# Nanobody substitutions at the interface with an Actinomadura SH3 domain-containing protein

Target, an SH3 domain-containing protein from Actinomadura: MRSTIRTGIALSISGLATGGLALLAPASEAQVTTAPTSVAVAQRPPVCRYTVEARHGLHVRQKPGGRILGVLPNGKIIFADCRATHGWVQLRGGVKQKFVGKYVAHRYLARY

Starting nanobody binder, numbered sequentially: QVQLVESGGGLVQAGGSLRLACIASGRTISGYRMAWFRQAPGKEREFVAAIGLFNNIAYYGESVKGRFTISRDNAKNTVYLQMNRLKPEDTAVYFCAASRRPGGTVGDPEDADFWGQGTQVTVSS

This is the structural model for those sequences.
């Protein structure tokens, strides 16, 4: 038996921080159209600018901790995701096209 | 344990130059990102310049870019800040700082592990 109780209830509650104006039912039209907002939530993770701080260069890998595909030189300016997942980030720019979407260890990237 | 001592501050006329030094003791600075921050009365501490680990790559705050130069002399365990074309707005206490590890966010004072006591720079009009 697997009932997912989630059931849309949660929705209404979180949306209700409307300053107690719930009563603005007109706010009804309010469904408020989250549309504009949802569009703005464009779904891509933020990208940050970094300098490589790795004495002997920084390995580019197919997967986190995986096969080495190449090396970014110390001092190179690159663009990658702002948030690491388990210490790894994906490259987004400032690198050869073949390295876009590949992984580097985040600890050797100085954000500025 | 790293101790940082700044020197070279003083009074200078607008348009002039000063060279600050930050002498480190206790450990070598070669494994640290070294930085300068400044604080004017009533203002928050502002990032001035940094020099990275392993590579001497320099970073500058927008207000000083092109006028200030940071450098490192590992043999003397010293970091310098050459300040040219000084303006009254550069008047502040200048602090040296050190960050132990690579990465992080350059220019964030919370990224610094060690601080000097500061040296006063006053630029008269």
């Amino acid at each position: 038996m697997r009932s997912t109780i989630r059931t849309g209830i949660a929705l209404s509650i979180s949306g209700l921080a409307t300053g107690g104006l719930a009563l603005l039912a007109p706010a009804s039209e309010a469904q408020v159209t989250t549309a504009p907002t949802s569009v703005a939530v464009a779904q891509r993770p933020p990208v940050c600018r970094y300098t490589v701080e790795a004495r002997h260069g920084l390995h580019v890998r197919q997967k986190p901790g995986g096969r080495i595909l190449g090396v970014l030189p110390n001092g190179k300016i690159i663009f990658a995701d702002c948030r690491a997942t388990h210490g790894w980030v994906q490259l987004r720019g400032g690198v050869k096209q073949k390295f876009v979407g590949k992984y580097v260890a985040h600890r050797y990237l100085a954000r500025y | 344990q790293v101790q940082l001592v700044e020197s070279g501050g003083g009074l200078v006329q607008a348009g002039g130059s000063l060279r600050l030094a930050c002498i480190a003791s206790g450990r070598t600075i070669s494994g640290y990102r070294m930085a300068w921050f400044r604080q004017a009365p009533g203002k928050e501490r502002e990032f001035v310049a940094a020099i990275g680990l392993f590579n001497n790559i320099a970073y500058y705050g927008e207000s000083v870019k092109g006028r200030f130069t940071i450098s490192r002399d590992n043999a003397k365990n010293t970091v310098y800040l050459q300040m040219n074309r000084l303006k009254p707005e550069d008047t502040a206490v200048y602090f040296c700082a050190a960050s132990r590890r690579p990465g992080g966010t350059v220019g964030d004072p919370e990224d610094a592990d060690f601080w000097g006591q500061g040296t006063q720079v006053t630029v008269s009009s």

All structures and outcomes here are computed predictions for the binding interface, not measurements.

## CDR2 and the CDR3 backbone

The first mutant, with binder substitutions N55→S and Y59→L, is predicted to enhance affinity over the starting design. Y59 rests on target Y112, whereas L59 also reaches target T51. Position 55 remains peripheral, grazing target N74. As the pose shifts, binder L53 gains a backbone hydrogen bond to target N74, and binder T105 meets target R111, so the benefit may come from reseating the loops. This becomes the best design so far.

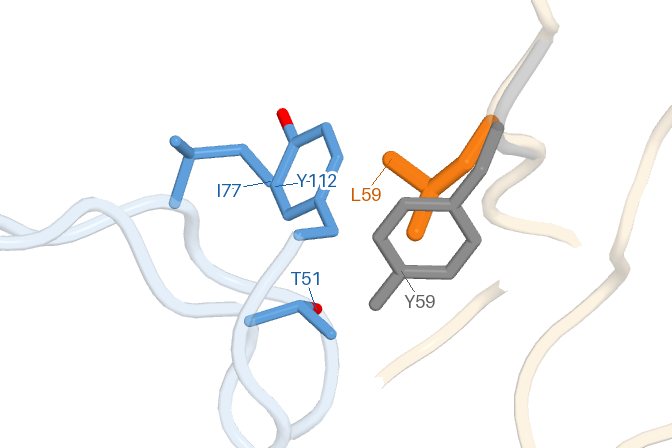
Y59→L near target T51, I77 and Y112, with the old binder overlaid on the new pose, the old side chain gray, the new one orange and target residues blue. Dashes in these pictures mark polar contacts in a single prediction; the discussion ignores those that don't recur across predictions.

For I57→P with G104→L, the computed verdict is strongly destabilizing for binding. No reliable pose emerges. Beforehand, binder I57 lies against target G75, and binder G104 bonds backbone to backbone with target R111. Proline restricts the backbone and leucine lacks glycine's flexibility, so either could distort its loop.

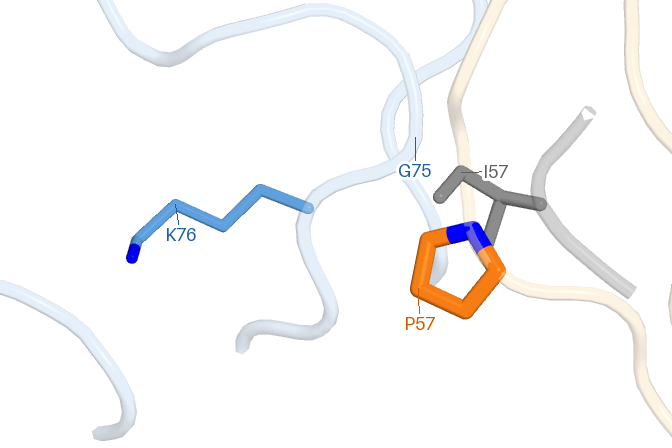
I57→P, overlaid on the earlier pose, near target G75 and K76.

Following I57→V and T105→I, the target is expected to be bound far worse than by the best design so far. The new side chains keep their respective target partners, G75 and R111. However, the binder moves and loses backbone hydrogen bonds from L53 to target N74 and from G103 to target E53, suggesting an indirect cost.

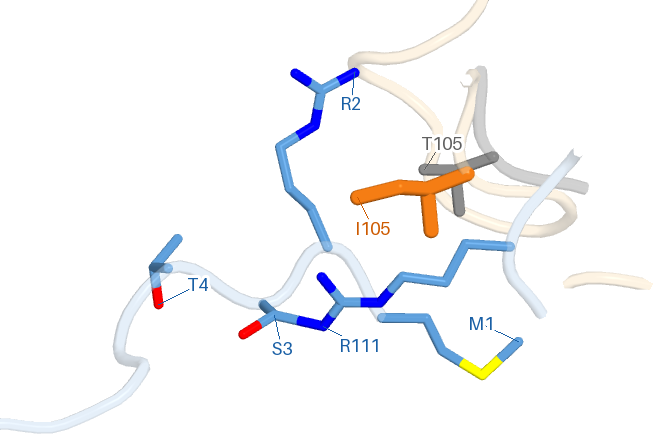
T105→I near target R111 and the target's N-terminal residues.

L53→R with F54→L may render the binder far less potent, according to the prediction. In the best design so far, L53 sits against target E53 and F54 against target R55, and both backbones bond to target N74. The mutant cannot be placed with confidence, leaving the role of each substitution unresolved.

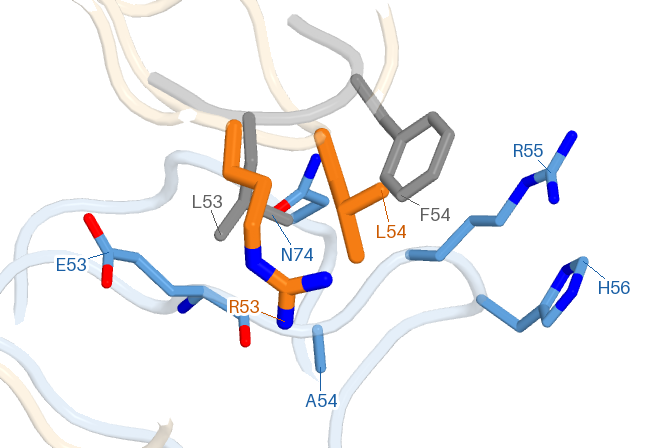
L53→R and F54→L, overlaid on the earlier pose, near target E53, R55 and N74.

Combining L53→R, I57→V and L59→Y leaves predicted affinity about as it is. The restored tyrosine keeps leucine's contacts and adds a hydrogen bond to target E53. Binder R53 also bonds to E53, through its backbone, but lies near the like charge of target R107. Binder V57 only brushes target G75. Gains and losses appear to cancel in the shifted pose, and the substitutions are not kept.

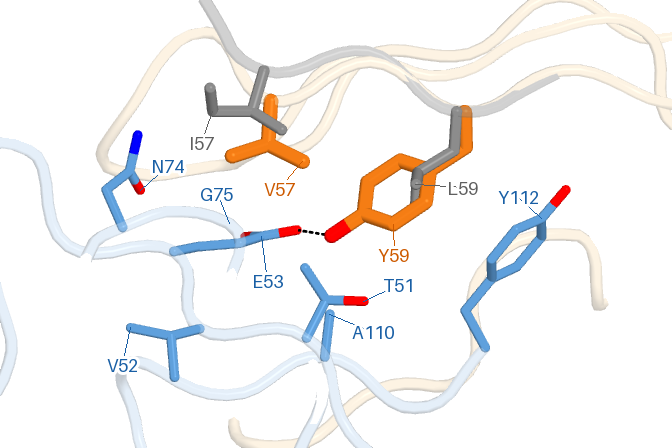
L59→Y and I57→V near target T51, E53, G75 and Y112, with the old binder overlaid on the new pose.

## Binder position 54 and the contacts near the target's C-terminus

F54→L with T105→I amounts to a large downgrade in modelled binding. The original side chains rest on target R55 and R111, respectively, and the mutant has no dependable pose. An aromatic ring offers arginine a flat surface that leucine lacks, which may contribute, although the effect of I105 cannot be separated.

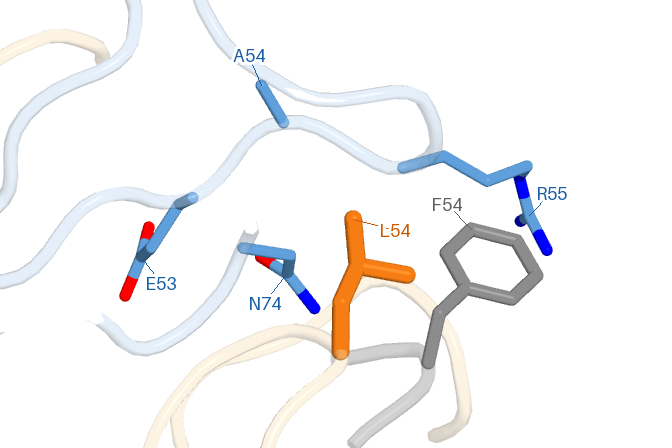
F54→L near target E53, A54, R55 and N74.

F54→L with G107→N, compared with the best design so far, is predicted to reduce affinity sharply. Again the binder's placement is uncertain. Binder G107 has no stable target contact to lose, so suspicion falls on removing the ring beside target R55, though replacing a glycine could also reshape CDR3.

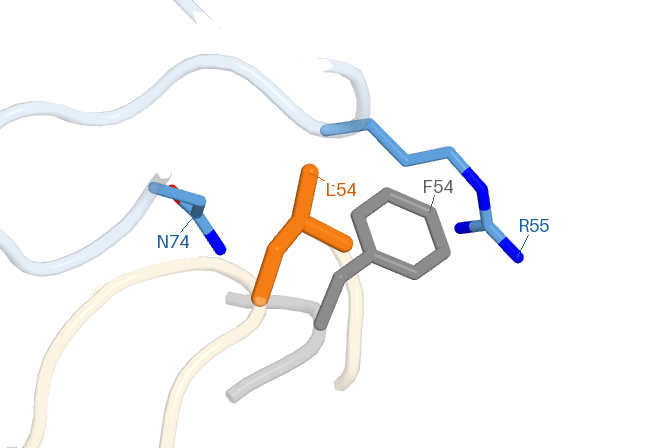
F54→L beside target R55 and N74.

With F54→L, L59→Y and G107→N together, the predicted effect is destabilizing for binding. Binder Y59 hydrogen-bonds to target E53, and binder N107 reaches target Y112. Position 54, however, moves from target R55 to Y108, and the salt bridge between binder R33 in CDR1 and target E53 disappears, as does binder L53's bond to target N74. The new contacts apparently fail to compensate.

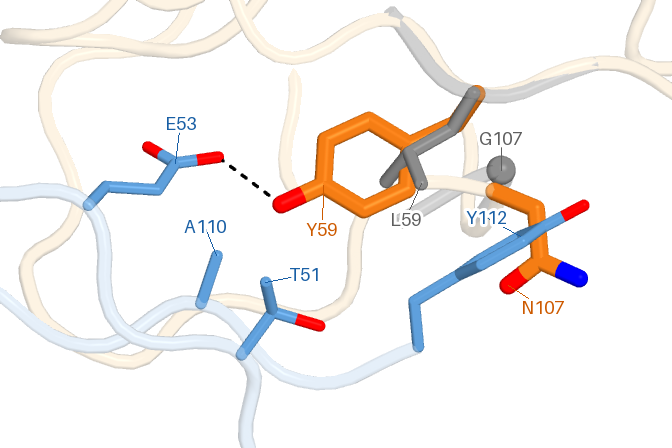
L59→Y and G107→N near target T51, E53 and Y112, with the old binder overlaid on the new pose.

After F54→W and T105→N, the target is expected to be bound worse than by the best design so far. Tryptophan spreads across target E53, A54 and R55 but lacks the backbone bond to N74. Asparagine only skims target R111, where threonine made firm contact. Either loss could outweigh the larger ring's coverage.

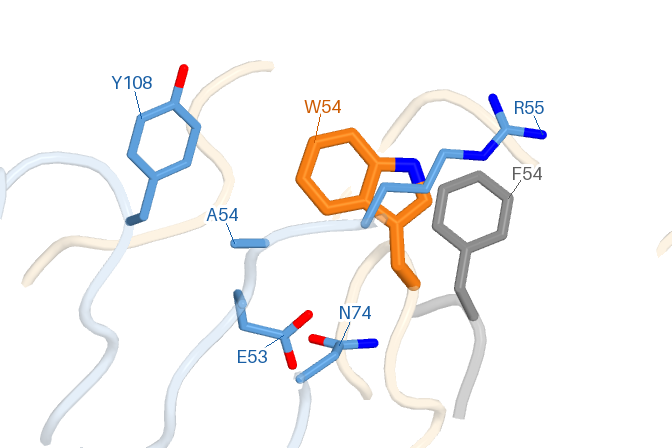
F54→W near target E53, A54, R55, N74 and Y108.

L59→I with T105→I may leave the binder much less potent, as modelled. Isoleucine at 59 keeps target Y112 but loses T51, perhaps because it branches closer to the backbone than leucine. Binder I105 hardly reaches target R111. The pose also shifts, breaking backbone hydrogen bonds to target E53 and N74.

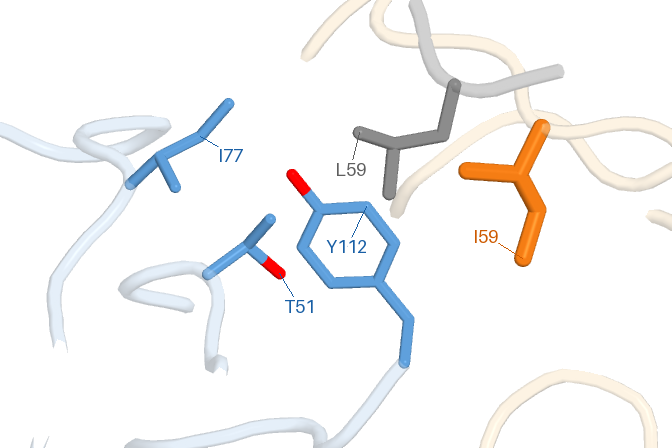
L59→I near target T51, I77 and Y112.

The combination of F54→L, I57→V and G107→N greatly weakens predicted affinity. L54 still contacts target R55, but position 57 slides from target G75 to I77, and N107 finds no lasting partner. Binder L59 leaves target T51, and binder G103 loses its bond to target E53. The smaller CDR2 side chains may seat the loop less well.

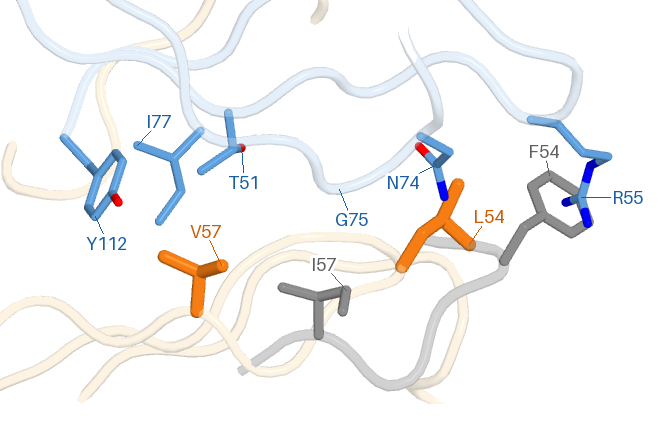
F54→L and I57→V near target R55, N74, G75 and I77.

## The surface around target E53, R111 and Y112

L53→R, L59→Y and G107→N together represent a predicted upgrade to binding. Binder Y59 and the backbone of R53 form new hydrogen bonds to target E53, while binder N107 and framework F47 settle against target Y112. In the shifted pose, binder F54 gives up its bond to target N74, pairs its backbone with target R55 and contacts target R107. These gains appear to outweigh the loss of binder R33's salt bridge and the like charges of binder R53 and target R107. Earlier mutants containing parts of this set, alongside other substitutions, bring no gain, so context seems important. All three substitutions are carried forward.

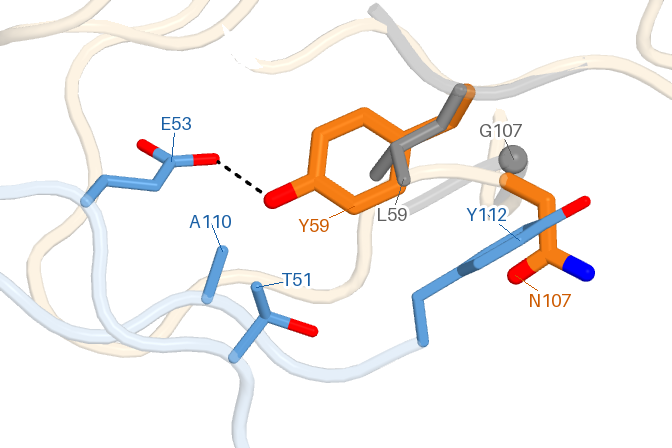
L59→Y and G107→N near target T51, E53, A110 and Y112, with the old binder overlaid on the new pose.

For P102→S, T105→D and N107→F, the computed verdict against this updated design is strongly destabilizing. S102 retains proline's contacts with target H106 and R107, and D105, despite its charge, only grazes target R111, as threonine does. F107 stays on target Y112, but binder F47 loses that contact, possibly through crowding. These modest changes do not fully explain so large a drop.

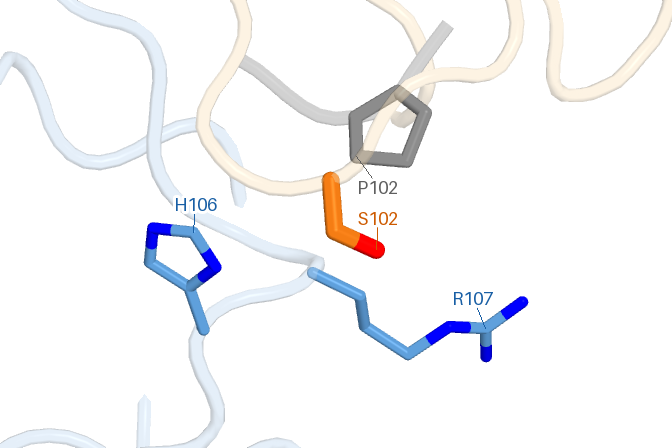
P102→S beside target H106 and R107.

Following G52→L and S55→K, the target is predicted to be bound far less well. Leucine adds contact with target T51 and E53, and binder R33 and R53 gain salt bridges to E53. Yet lysine loses serine's fit against target E53 and R55 and its hydrogen bond to N74, and binder F54 loses its backbone pairing with target R55. Close approach of CDR2 may matter more than added charge pairs.

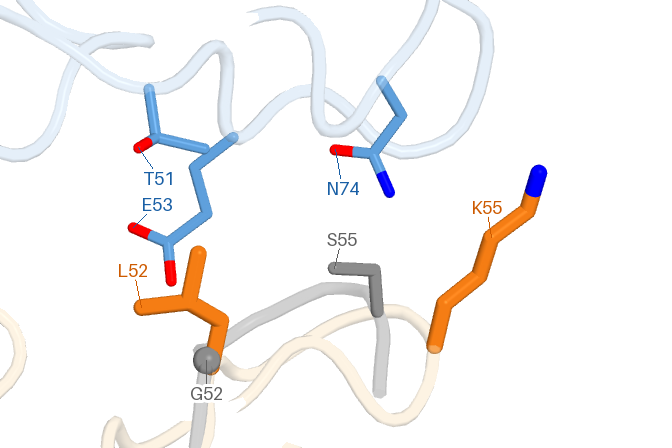
S55→K and G52→L near target T51, E53 and N74, with the old binder overlaid on the new pose.

T105→I with A112→Y may make the binder more potent, the prediction indicates. Isoleucine lies firmly against target R111, whose long side chain offers nonpolar surface, while the new binder tyrosine makes no consistent target contact. Binder R33 regains its salt bridge to target E53, although binder G103 loses a backbone bond to target H106. Neither substitution is isolated, and I105 also occurs in earlier mutants that fare much worse, so any benefit from it may depend on its surroundings. Both are retained in the best design so far.

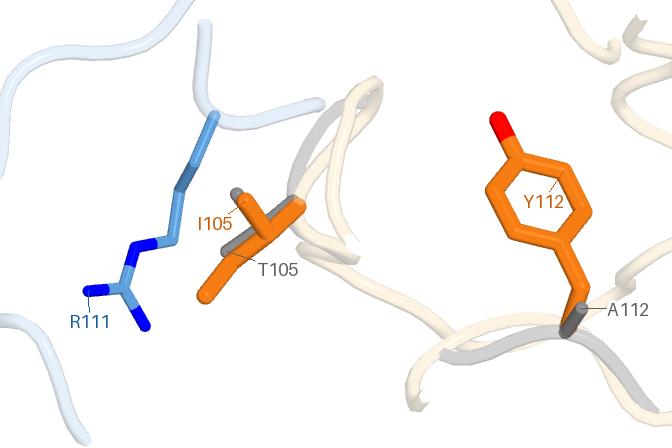
Binder substitutions T105→I and A112→Y, shown with target R111.

## Loop contacts with target R55, N74 and L109

S55→N with I57→L markedly weakens computed affinity. Asparagine preserves serine's contacts, including the hydrogen bond to target N74. Leucine keeps target G75 but loses N74, and binder F54 no longer pairs with the backbone of target R55. Even conservative changes in size or branching may therefore displace this loop.

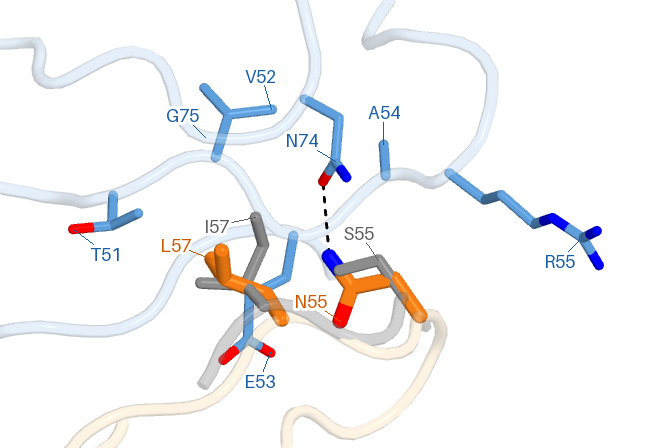
S55→N and I57→L near target E53, R55, N74 and G75.

G52→F, F54→I and I105→Y add up to a large predicted downgrade in binding. No trustworthy pose results. The mutant introduces bulk where binder G52 skims target E53, removes the ring lying against target R107 and Y108, and enlarges the side chain on target R111. Any of these could spoil the fit.

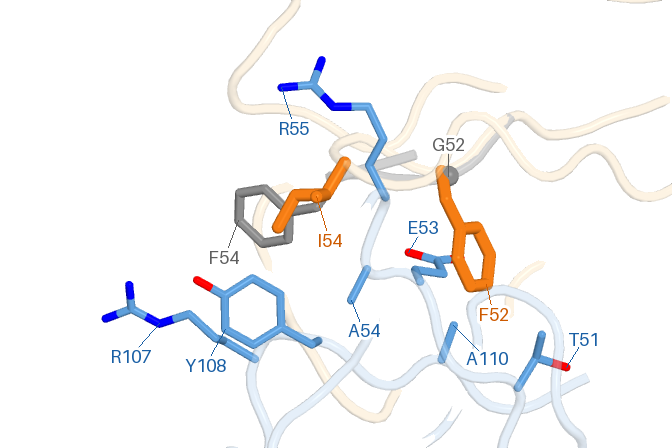
F54→I and G52→F, overlaid on the earlier pose, near target E53, R55, R107 and Y108.

F54→W, I57→D and G104→L, compared with the best design so far, are predicted to reduce affinity greatly. The pose is unresolved, so explanations are tentative. Aspartate puts a charge where isoleucine covers target N74 and G75, tryptophan needs more room beside target R107 and Y108, and leucine may disturb the backbone pairing with target R111.

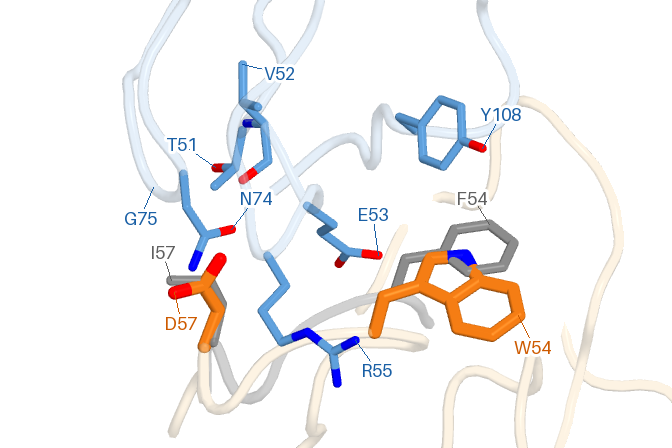
F54→W and I57→D, overlaid on the earlier pose, near target R55, N74, G75 and Y108.

For Y59→K with G103→D, the modelled effect is strongly destabilizing for binding. No convincing placement is found. Lysine cannot reproduce the ring that spans target T51, E53 and Y112, even though its charge complements E53. Aspartate may strain the loop where binder G103 bonds to the backbone of target L109.

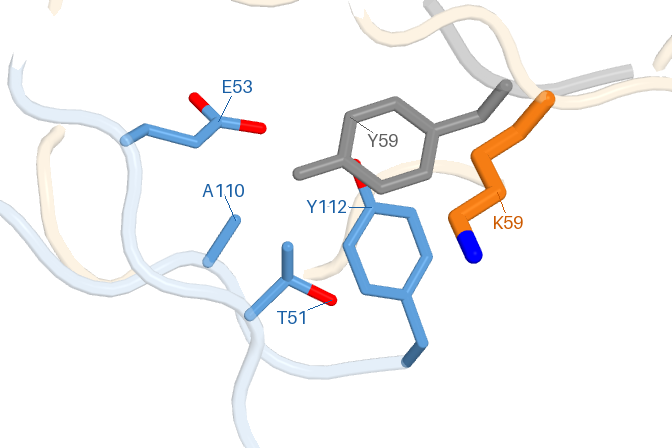
Y59→K, overlaid on the earlier pose, near target T51, E53, A110 and Y112.

## The whole interface

The best design overall carries L53→R, N55→S, T105→I, G107→N and A112→Y, with position 59 returned to tyrosine. It is predicted to bind far better than the start, and its interface is modelled with moderate confidence.

Final sequence: QVQLVESGGGLVQAGGSLRLACIASGRTISGYRMAWFRQAPGKEREFVAAIGRFSNIAYYGESVKGRFTISRDNAKNTVYLQMNRLKPEDTAVYFCAASRRPGGIVNDPEDYDFWGQGTQVTVSS

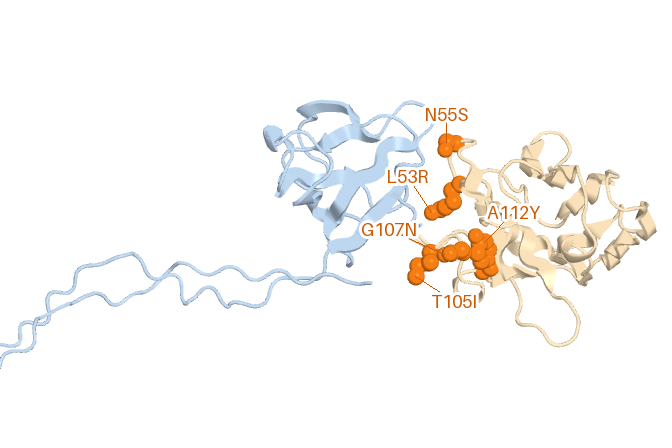
The final complex, with the target pale blue, the binder pale orange and side chains that differ from the start as orange spheres.

The predictions favor a binder that surrounds target E53 with polar partners: a salt bridge from R33 and hydrogen bonds from Y59 and the R53 backbone. Elsewhere in CDR2, they favor phenylalanine at 54 against target R107 and Y108, with its backbone paired to target R55, a small serine at 55 bonded to target N74, and isoleucine at 57 over target N74 and G75.

In CDR3, the favored arrangement places P102 on target H106 and R107, and pairs the backbones of G103, G104 and V106 with target L109 and R111. In this setting, nonpolar I105 rests on target R111, while binder F47, Y59, V106 and N107 gather around target Y112.

The predictions argue against replacing binder F54, enlarging the glycines at 52, 103 or 104, adding bulk at 55, or placing proline or aspartate at 57. Because every mutant combines substitutions, these preferences are inferences about positions acting together.